Scientist: The target is a peptidase S24/S26A/S26B/S26C domain-containing protein from an unclassified Sphingobacterium.

Target sequence: MHNSYENNDPSVLRIKNELFFEQVKPLLKEGKPVQITVVGGSMRPFLKPGERIILKPIQERDLKIGHIVLADTKSGYVMHRIIRIKNNLIWMAGDGNLAQIEQIFKEEVFASVEVVIRNGKQINLQTASSKIAAMFWFLARPFRIFVYKIFKIK

Starting minibinder: ESLAALQLRALVLEIAAELRREGYRDIPIVFPPEGTEVYFRDPEARRLMVRRLRERGVAVPPPQ

Predicted structure:
């Protein structure tokens, strides 16, 4: 078992997890398009693992309820949907999560998720219909939690 | 797993698959909690992995 993060052995390449987004941020600041793959299930059902998404640099106008954004928080990098904005604070929720809500500062947001590539087509994630569907899904959390608790009785 | 860990893992696996199709077959990969470790029999495969990571926005620091 190899637990060392020393890059002294030329036959081994060791890469820290943080390096991925530390390198993505400068590309976004240069205005370059950045495409990444959706990982994990926190944005189900609206984004599924394996789908490709296109990022753009964050602008103040992109900080709106219903937008999917990336943030660099004290707890790590988070890709979730904005559900509330007040002054310099943003609340985000993963569409697939039942209870978790992240409270962050606006300055921690560095990218907007604009487009998913699905079946070879670019689909705009910022349409009114997409945001309305996501809003209803989020508002259904109390019901979704109730269903989960009933079917997972110990 | 953090988002950064899952993203890095996906990228390394993608490049390793490319290299395997190009004939660099013995490239074991391990996912400890803090990162990703890739093992190379062929030094050219290592060089290519580092280069392709850089092309996709991940510049690996030099050895210490």
């Amino acid at each position: 078992m190899h637990n060392s993060y020393e890059n002294n052995d030329p036959s081994v390449l060791r890469i820290k997890n943080e390096l991925f987004f530390e390198q993505v941020k400068p590309l976004l600041k240069e205005g370059k398009p950045v495409q990444i793959t959706v990982v994990g299930g926190s944005m189900r059902p609206f984004l599924k693992p394996g789908e490709r998404i296109i990022l753009k640099p964050i602008q103040e106008r992109d900080l709106k309820i219903g937008h999917i954004v990336l943030a660099d928080t004290k707890s790590g990098y988070v890709m979730h949907r904005i559900i509330r904005i007040k002054n310099n604070l943003i609340w985000m929720a993963g569409d697939g999560n039942l209870a978790q809500i992240e409270q962050i500062f606006k300055e921690e947001v560095f990218a907007s998720v604009e487009v998913v590539i699905r079946n070879g087509k670019q689909i705009n994630l910022q349409t009114a219909s997409s945001k309305i569907a996501a809003m209803f899904w989020f508002l259904a959390r109390p019901f979704r939690i109730f269903v989960y608790k009933i079917f997972k009785i110990k | 797993e953090s988002l950064a860990a899952l993203q890095l893992r996906a990228l390394v696996l993608e490049i390793a698959a490319e290299l395997r199709r190009e004939g660099y077959r013995d490239i074991p990969i391990v996912f400890p909690p803090e990162g990703t470790e890739v093992y190379f029999r062929d030094p050219e495969a290592r060089r290519l992995m580092v280069r392709r990571l850089r092309e996709r926005g991940v510049a690996v620091p030099p050895p210490q």

Colleague: All the structures and binding effects here are computed predictions, not measurements.

Scientist: The first mutant changes binder leucine 8 to phenylalanine and glutamate 34 to methionine. Leu8 rests against target Ile15, and Glu34's backbone hydrogen-bonds to target Asn17. Does this weaken or strengthen the association?

Colleague: It's predicted to weaken it greatly, leaving no reliable binding arrangement. The ring may crowd target Ile15, but either mutation could be responsible.

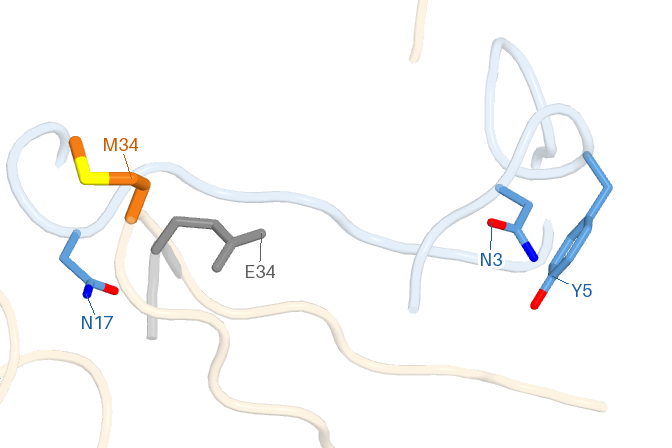
Glutamate 34 to methionine near target Asn17, with the old side chain gray, the new one orange and target residues blue. Only one of the repeated predictions is pictured each time, with dashes for its possible hydrogen bonds; the description keeps to bonds found in a majority of the models.

Scientist: Next is tyrosine 39 to phenylalanine, where the binder's strand lies against target Val12. Keep it or drop it?

Colleague: Drop it; predicted binding suffers. The ring still meets target Val12, so the contacts don't explain why losing the hydroxyl matters.

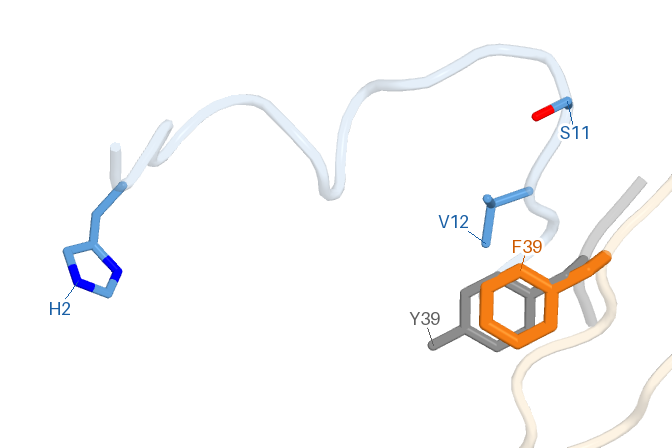
Tyrosine 39 to phenylalanine beside target Ser11 and Val12.

Scientist: Assume we change glutamate 34 to leucine and glycine 35 to tryptophan. The glutamate bonds to target Asn17, and the glycine grazes target Ile15, Lys16 and Asn17. Is binding predicted to drop?

Colleague: Yes, steeply, and no dependable complex forms. Adjacent hydrophobic replacements might disturb the turn into the binder's strand.

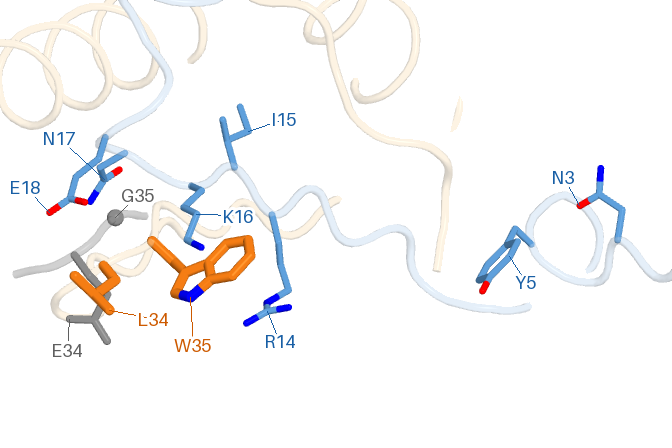
Glutamate 34 to leucine and glycine 35 to tryptophan near target Arg14 through Glu18.

Scientist: Binder Thr36 pairs its backbone with target Ile15. What consequence does threonine 36 to aspartate have?

Colleague: Predicted binding becomes much weaker, with no credible placement. Threonine's branched side chain favors a strand, whereas aspartate suits strands poorly and may be costly to bury.

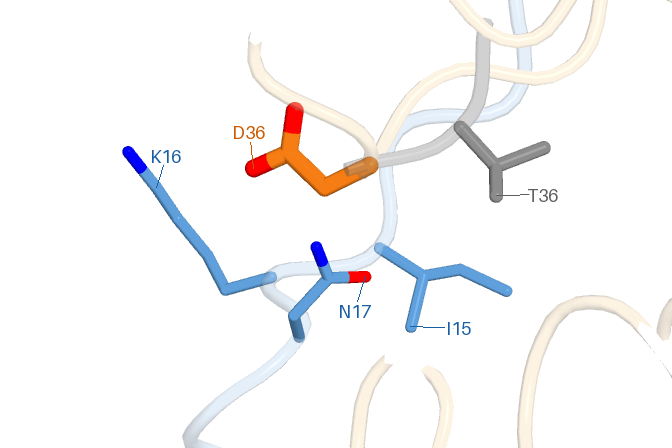
Threonine 36 to aspartate beside target Ile15, Lys16 and Asn17.

Scientist: Say whether leucine 6 to tryptophan with glutamate 34 to serine hurts or helps. The leucine touches target Val39, and the glutamate's backbone holds target Asn17.

Colleague: It hurts badly in the prediction, and the binder's position becomes uncertain. Tryptophan may be too large beside target Val39, though the serine could contribute.

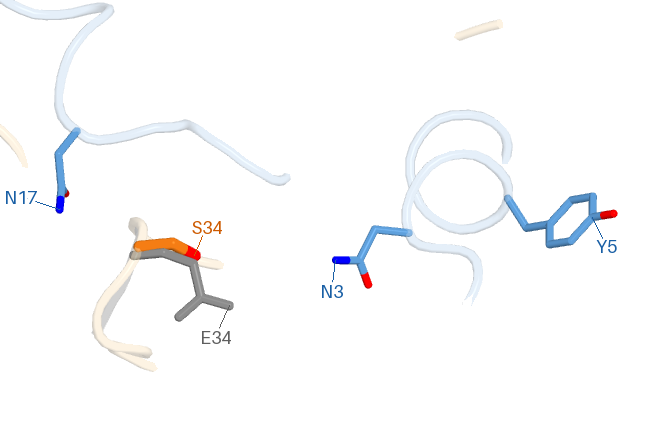
Glutamate 34 to serine near target Tyr5 and Asn17.

Scientist: Now take leucine 3 to tyrosine and alanine 59 to glutamate. Leu3 sits against target Phe21, Tyr77, Val78 and Met79, while Ala59 brushes target Leu19 and Gln23. Is the association weaker or stronger?

Colleague: Stronger, as modelled, so this becomes the baseline. Tyr3 trades target Val78 for Val39 and Leu70, and hydrogen-bonds to the backbones of target Val39 and Tyr77. Glu59's backbone bonds to target Gln23. A ring with a polar tip plausibly suits that hydrophobic patch with its available backbone, but the credit may be shared.

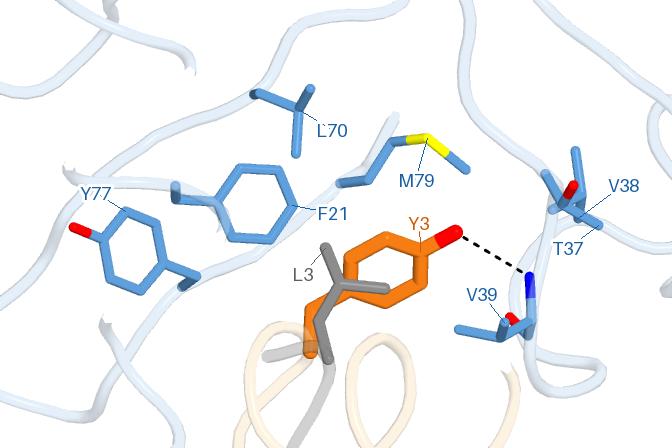
Leucine 3 to tyrosine among target Phe21, Val39, Leu70, Tyr77 and Met79.

Scientist: Would you keep glutamate 37 to aspartate with phenylalanine 40 to tyrosine? Glu37 forms a salt bridge with target Arg14. Phe40 pairs with target Ser11's backbone and leans on target Leu13.

Colleague: Drop them; computed binding suffers severely. Those contacts survive, and Asp37 also touches target Val12, but binder Tyr3 loses its hydrogen bonds. The strand's contacts alone don't account for so large a decline.

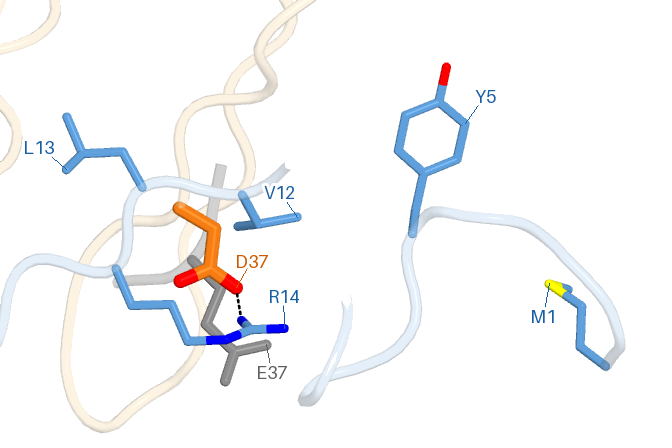
Glutamate 37 to aspartate beside target Val12 and Arg14.

Scientist: Suppose we change glycine 57 to aspartate, in a binder loop that skims target Phe20 and Gln23. Should binding drop?

Colleague: No, it's predicted to rise, and this is the new baseline. Asp57 meets target Leu27 and forms a salt bridge with target Lys32, while binder Gln7 and Leu11 gain contact with target Phe21 and Phe20, respectively. These gains may outweigh binder Tyr3 losing its hydrogen bonds here too.

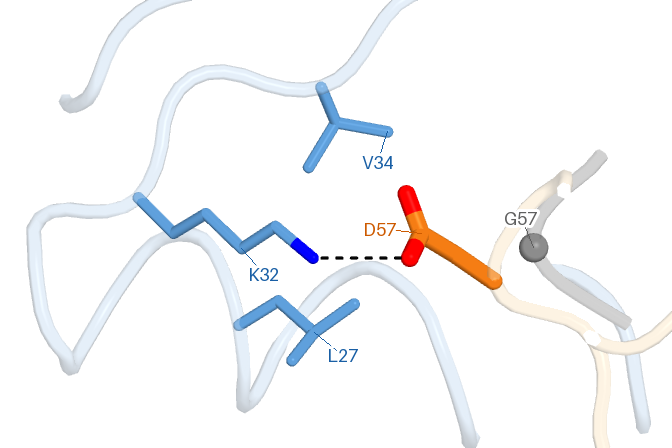
Glycine 57 to aspartate near target Leu27 and Lys32.

Scientist: What follows from threonine 36 to isoleucine with glutamate 59 to alanine? Thr36 pairs with target Ile15, and Glu59 now only brushes target Leu19 and Gln23.

Colleague: Modelled binding becomes weaker. Ile36 keeps the pairing, but the binder shifts. Ala59 bonds to target Gln35's backbone and Tyr3 regains its hydrogen bonds, while binder Leu11, Asp57 and Val58 lose target Phe20, Leu27 and Leu19, respectively. That lost packing may be the greater effect.

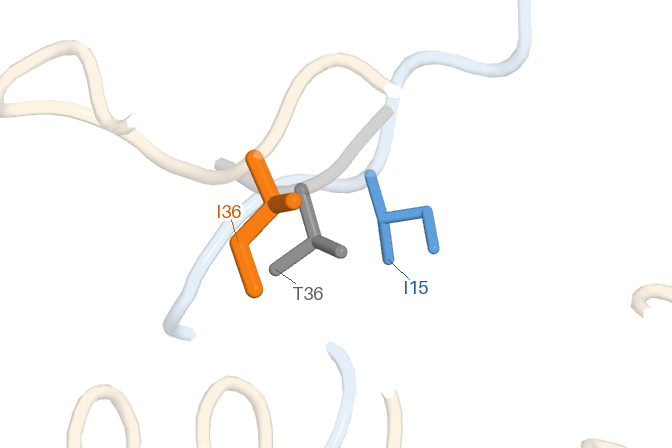
Threonine 36 to isoleucine beside target Ile15.

Scientist: Does threonine 36 to tyrosine with phenylalanine 40 to leucine hurt or help? Their backbones pair with target Ile15 and Ser11, respectively, and Phe40 also touches target Ser11 and Leu13.

Colleague: It's expected to hurt greatly; no trustworthy complex emerges. Changing side-chain size at both ends of the pairing may unsettle the strand.

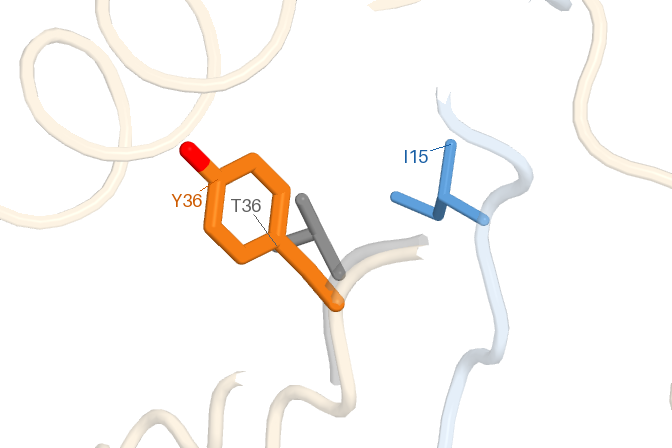
Threonine 36 to tyrosine beside target Ile15.

Scientist: Consider valine 38 to tyrosine and leucine 53 to isoleucine. Val38 pairs with target Leu13, and Leu53 lightly touches target Leu13 and Ile15. Do they weaken or strengthen binding?

Colleague: They weaken it sharply in the prediction, with no settled arrangement. Tyrosine may not fit within the paired strand, or the branched isoleucine may disturb the binder's second helix.

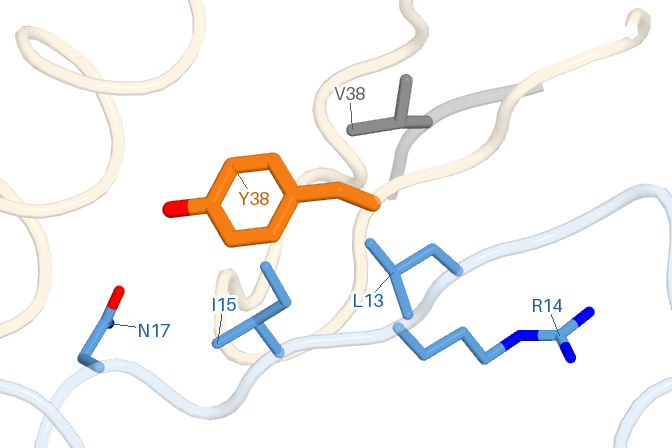
Valine 38 to tyrosine, overlaid on the baseline's pose, near target Leu13 and Ile15.

Scientist: What about glycine 35 to tryptophan alone, where the binder grazes target Ile15, Lys16 and Asn17? Keep or drop?

Colleague: Drop it; predicted binding declines. Trp35 lies against target Arg14, Ile15 and Lys16. Binder Leu8 and Thr36 gain contact with target Asn17, and binder Ala4 with target Glu18, but binder Pro33 loses its hydrogen bond to target Asn17. More contact needn't mean a better fit.

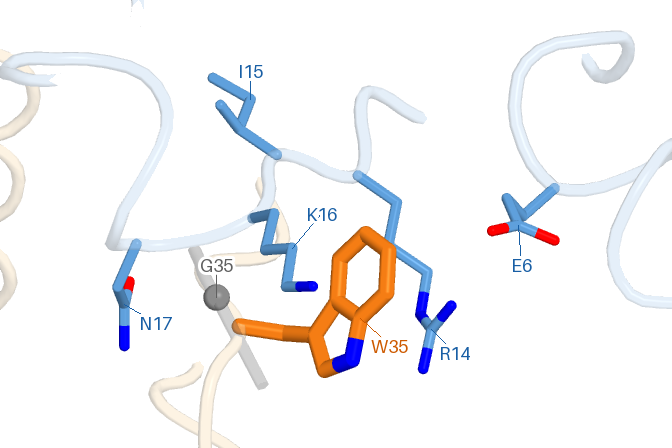
Glycine 35 to tryptophan beside target Arg14, Ile15 and Lys16.

Scientist: Assume glycine 35 to tryptophan comes with alanine 4 to glycine. Gly35 has those same light contacts, and Ala4 rests on target Phe21. Is binding predicted to drop?

Colleague: No, it's predicted to rise, and both mutations enter the baseline. Trp35 packs as in the previous mutant, while Gly4 only skims the target. Binder Ser2 gains target Gly76 and a hydrogen bond to target Tyr77's backbone, and binder Tyr3 bonds to target Val39 again. Binder Pro33 and Glu34 give up some bonding to target Asn17.

Since tryptophan alone fares worse, Gly4 makes the difference, perhaps by letting the first helix settle closer. We don't know what it would do without Trp35.

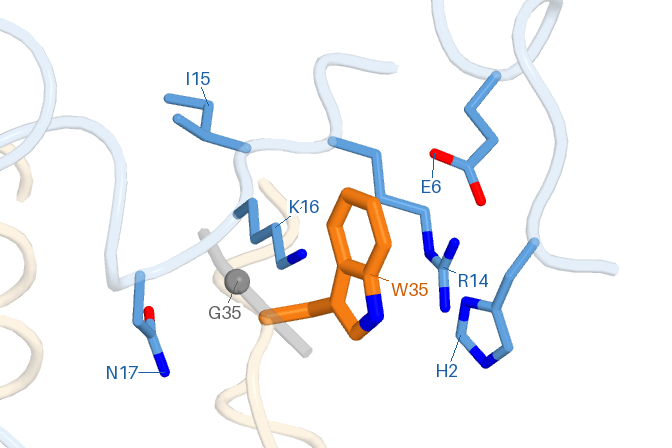
Glycine 35 to tryptophan near target Arg14 through Asn17.

Scientist: What is the consequence of valine 38 to methionine with phenylalanine 40 to leucine? They pair with target Leu13 and Ser11, respectively.

Colleague: Computed binding becomes far weaker, without a reliable placement. Both mutants containing Leu40 behave this way, as do both replacing Val38. The strand may need its original side chains, though neither mutation is isolated.

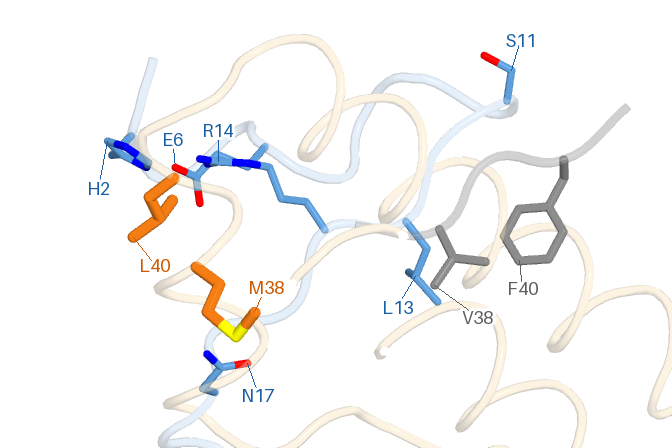
Valine 38 to methionine and phenylalanine 40 to leucine, overlaid on the baseline's pose, near target Ser11 and Leu13.

Scientist: Say whether aspartate 57 to tyrosine with glutamate 59 to leucine hurts or helps. In this baseline Asp57 merely brushes target Gln23, to which Glu59's backbone bonds.

Colleague: Neither; predicted binding is about the same, so the baseline stays. Tyr57 covers target Val24, Leu27 and Val34, and Leu59 touches target Gln23. That packing may just offset losing the hydrogen bond and binder Met49's contact with target Leu13.

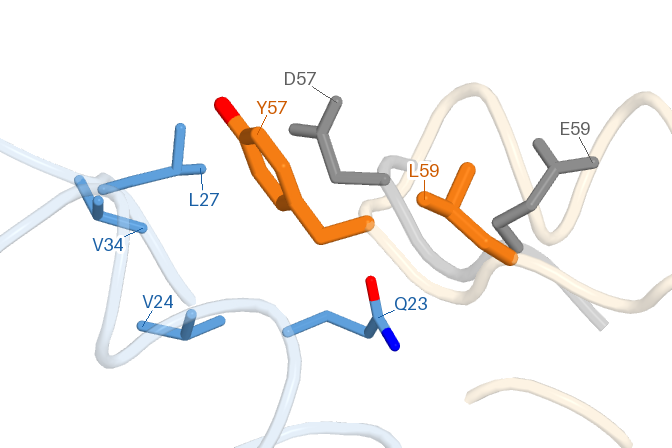
Aspartate 57 to tyrosine and glutamate 59 to leucine near target Gln23, Val24, Leu27 and Val34.

Scientist: Take glutamate 59 to asparagine and valine 60 to glutamate. Glu59 bonds to target Gln23, and Val60 sits against target Ile15. Weaker or stronger?

Colleague: Much weaker, by prediction. Neither new residue holds a lasting contact, binder Val58 loses target Leu19, and binder Tyr3 loses target Leu70. I suspect the charge placed beside hydrophobic target Ile15, though Asn59 may contribute.

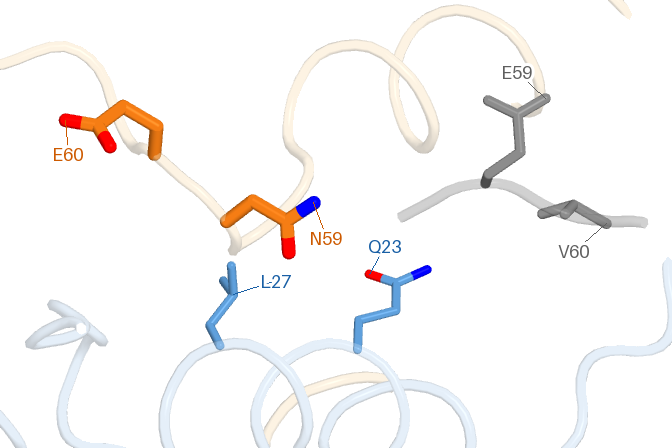
Glutamate 59 to asparagine and valine 60 to glutamate, with the old binder overlaid on the new pose, near target Gln23 and Leu27.

Scientist: Would you keep aspartate 57 to serine with glutamate 59 to aspartate? The first brushes target Gln23, and the second bonds to it.

Colleague: Either way; modelled binding hardly shifts, and the baseline stands. Ser57 grazes target Gln23 and Leu27, while Asp59 retains the hydrogen bond. That bond uses the binder's backbone, which probably explains why a shorter side chain serves.

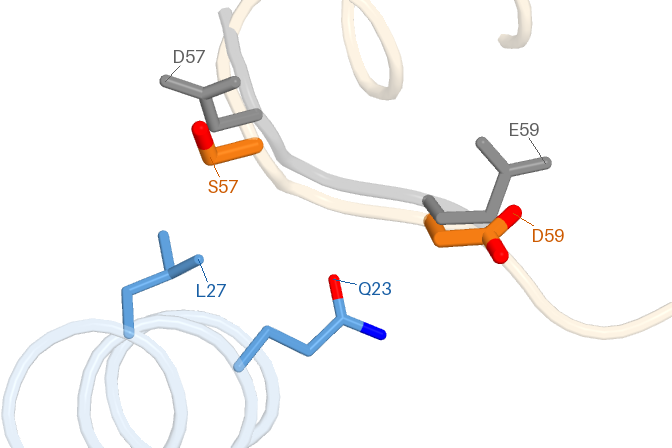
Aspartate 57 to serine and glutamate 59 to aspartate near target Gln23 and Leu27.

Scientist: Suppose we introduce tyrosine 3 to phenylalanine and valine 58 to arginine. Tyr3 occupies the patch around target Phe21 and bonds to target Val39 and Tyr77. Val58 touches target Leu19 and Phe20. Does binding drop?

Colleague: Yes, it's predicted to fall heavily, with no convincing complex. One mutation removes a hydrogen-bonding hydroxyl, and the other puts a charge against hydrophobic residues. Either could be the cause.

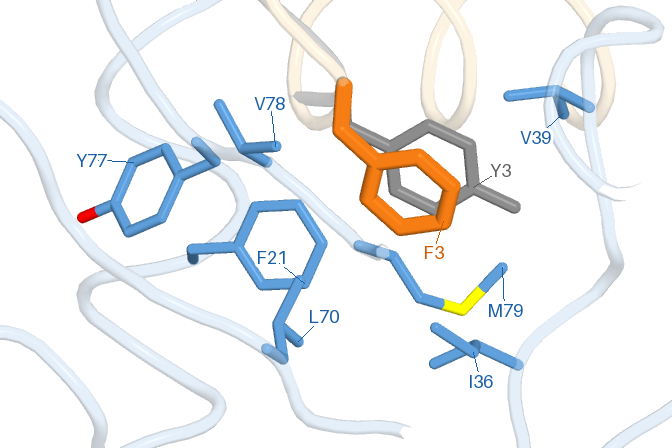
Tyrosine 3 to phenylalanine among target Phe21, Val39, Leu70, Tyr77 and Met79.

Scientist: What effect does glutamate 34 to serine have with proline 63 to tyrosine? Glu34 pairs with target Asn17's backbone, and Pro63 rests on target Asn8.

Colleague: Essentially none on predicted binding, so the baseline remains. Ser34 preserves the pairing, and Tyr63 only grazes target Asn8. This hints that Trp6 is the trouble in the earlier serine mutant, although the baselines differ.

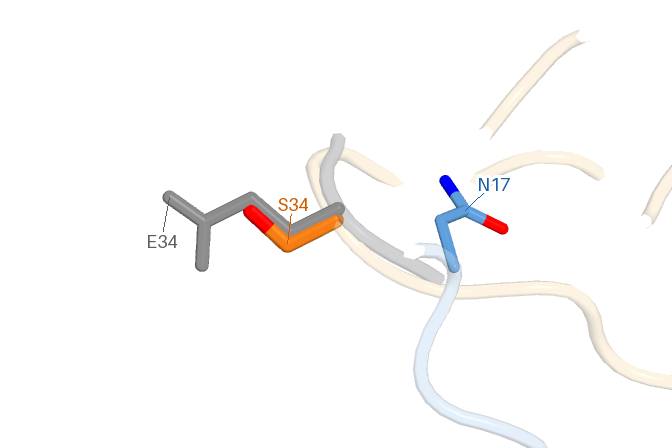
Glutamate 34 to serine beside target Asn17.

Scientist: Which design is best overall?

Colleague: The one carrying Tyr3, Gly4, Trp35, Asp57 and Glu59. It's predicted to bind far better than the start, with a confidently modelled interface.

Final sequence: ESYGALQLRALVLEIAAELRREGYRDIPIVFPPEWTEVYFRDPEARRLMVRRLRERDVEVPPPQ

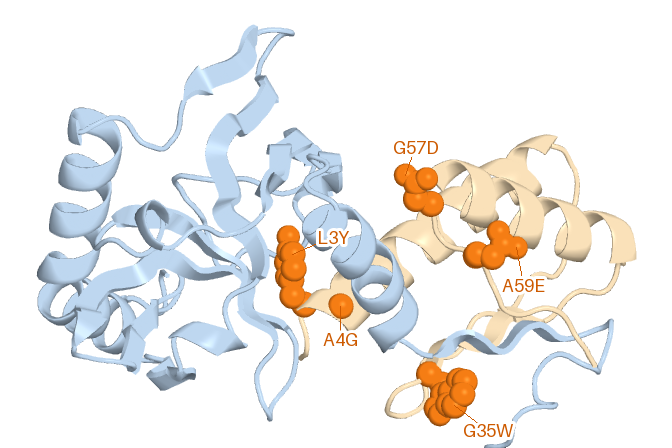
The final complex, with the target pale blue, the binder pale orange and side chains that differ from the start as orange spheres.

Scientist: So what does this target want from a binder?

Colleague: The predictions favor a strand, binder residues 34 to 40, paired backbone to backbone with target Ser11 through Asn17. They favor keeping binder Thr36, Val38, Tyr39 and Phe40, with Glu37 opposite target Arg14.

They also favor tyrosine at binder position 3, reaching the hydrophobic patch around target Phe21 and the nearby backbone, with binder Gln7 bonding to target Thr37. Tryptophan at 35 pays off only alongside glycine at 4. Compact hydrophobic side chains appear to suit binder positions 58 and 60, against target Leu19, Phe20 and Ile15. Binder positions 57 and 59 accept more variety.

Avoid aspartate at binder position 36 and loss of the hydroxyl at 39. Be wary of extra bulk at 6, 8, 36 or 38, leucine at 40, and charges at 58 or 60, though those warnings rest on paired mutations.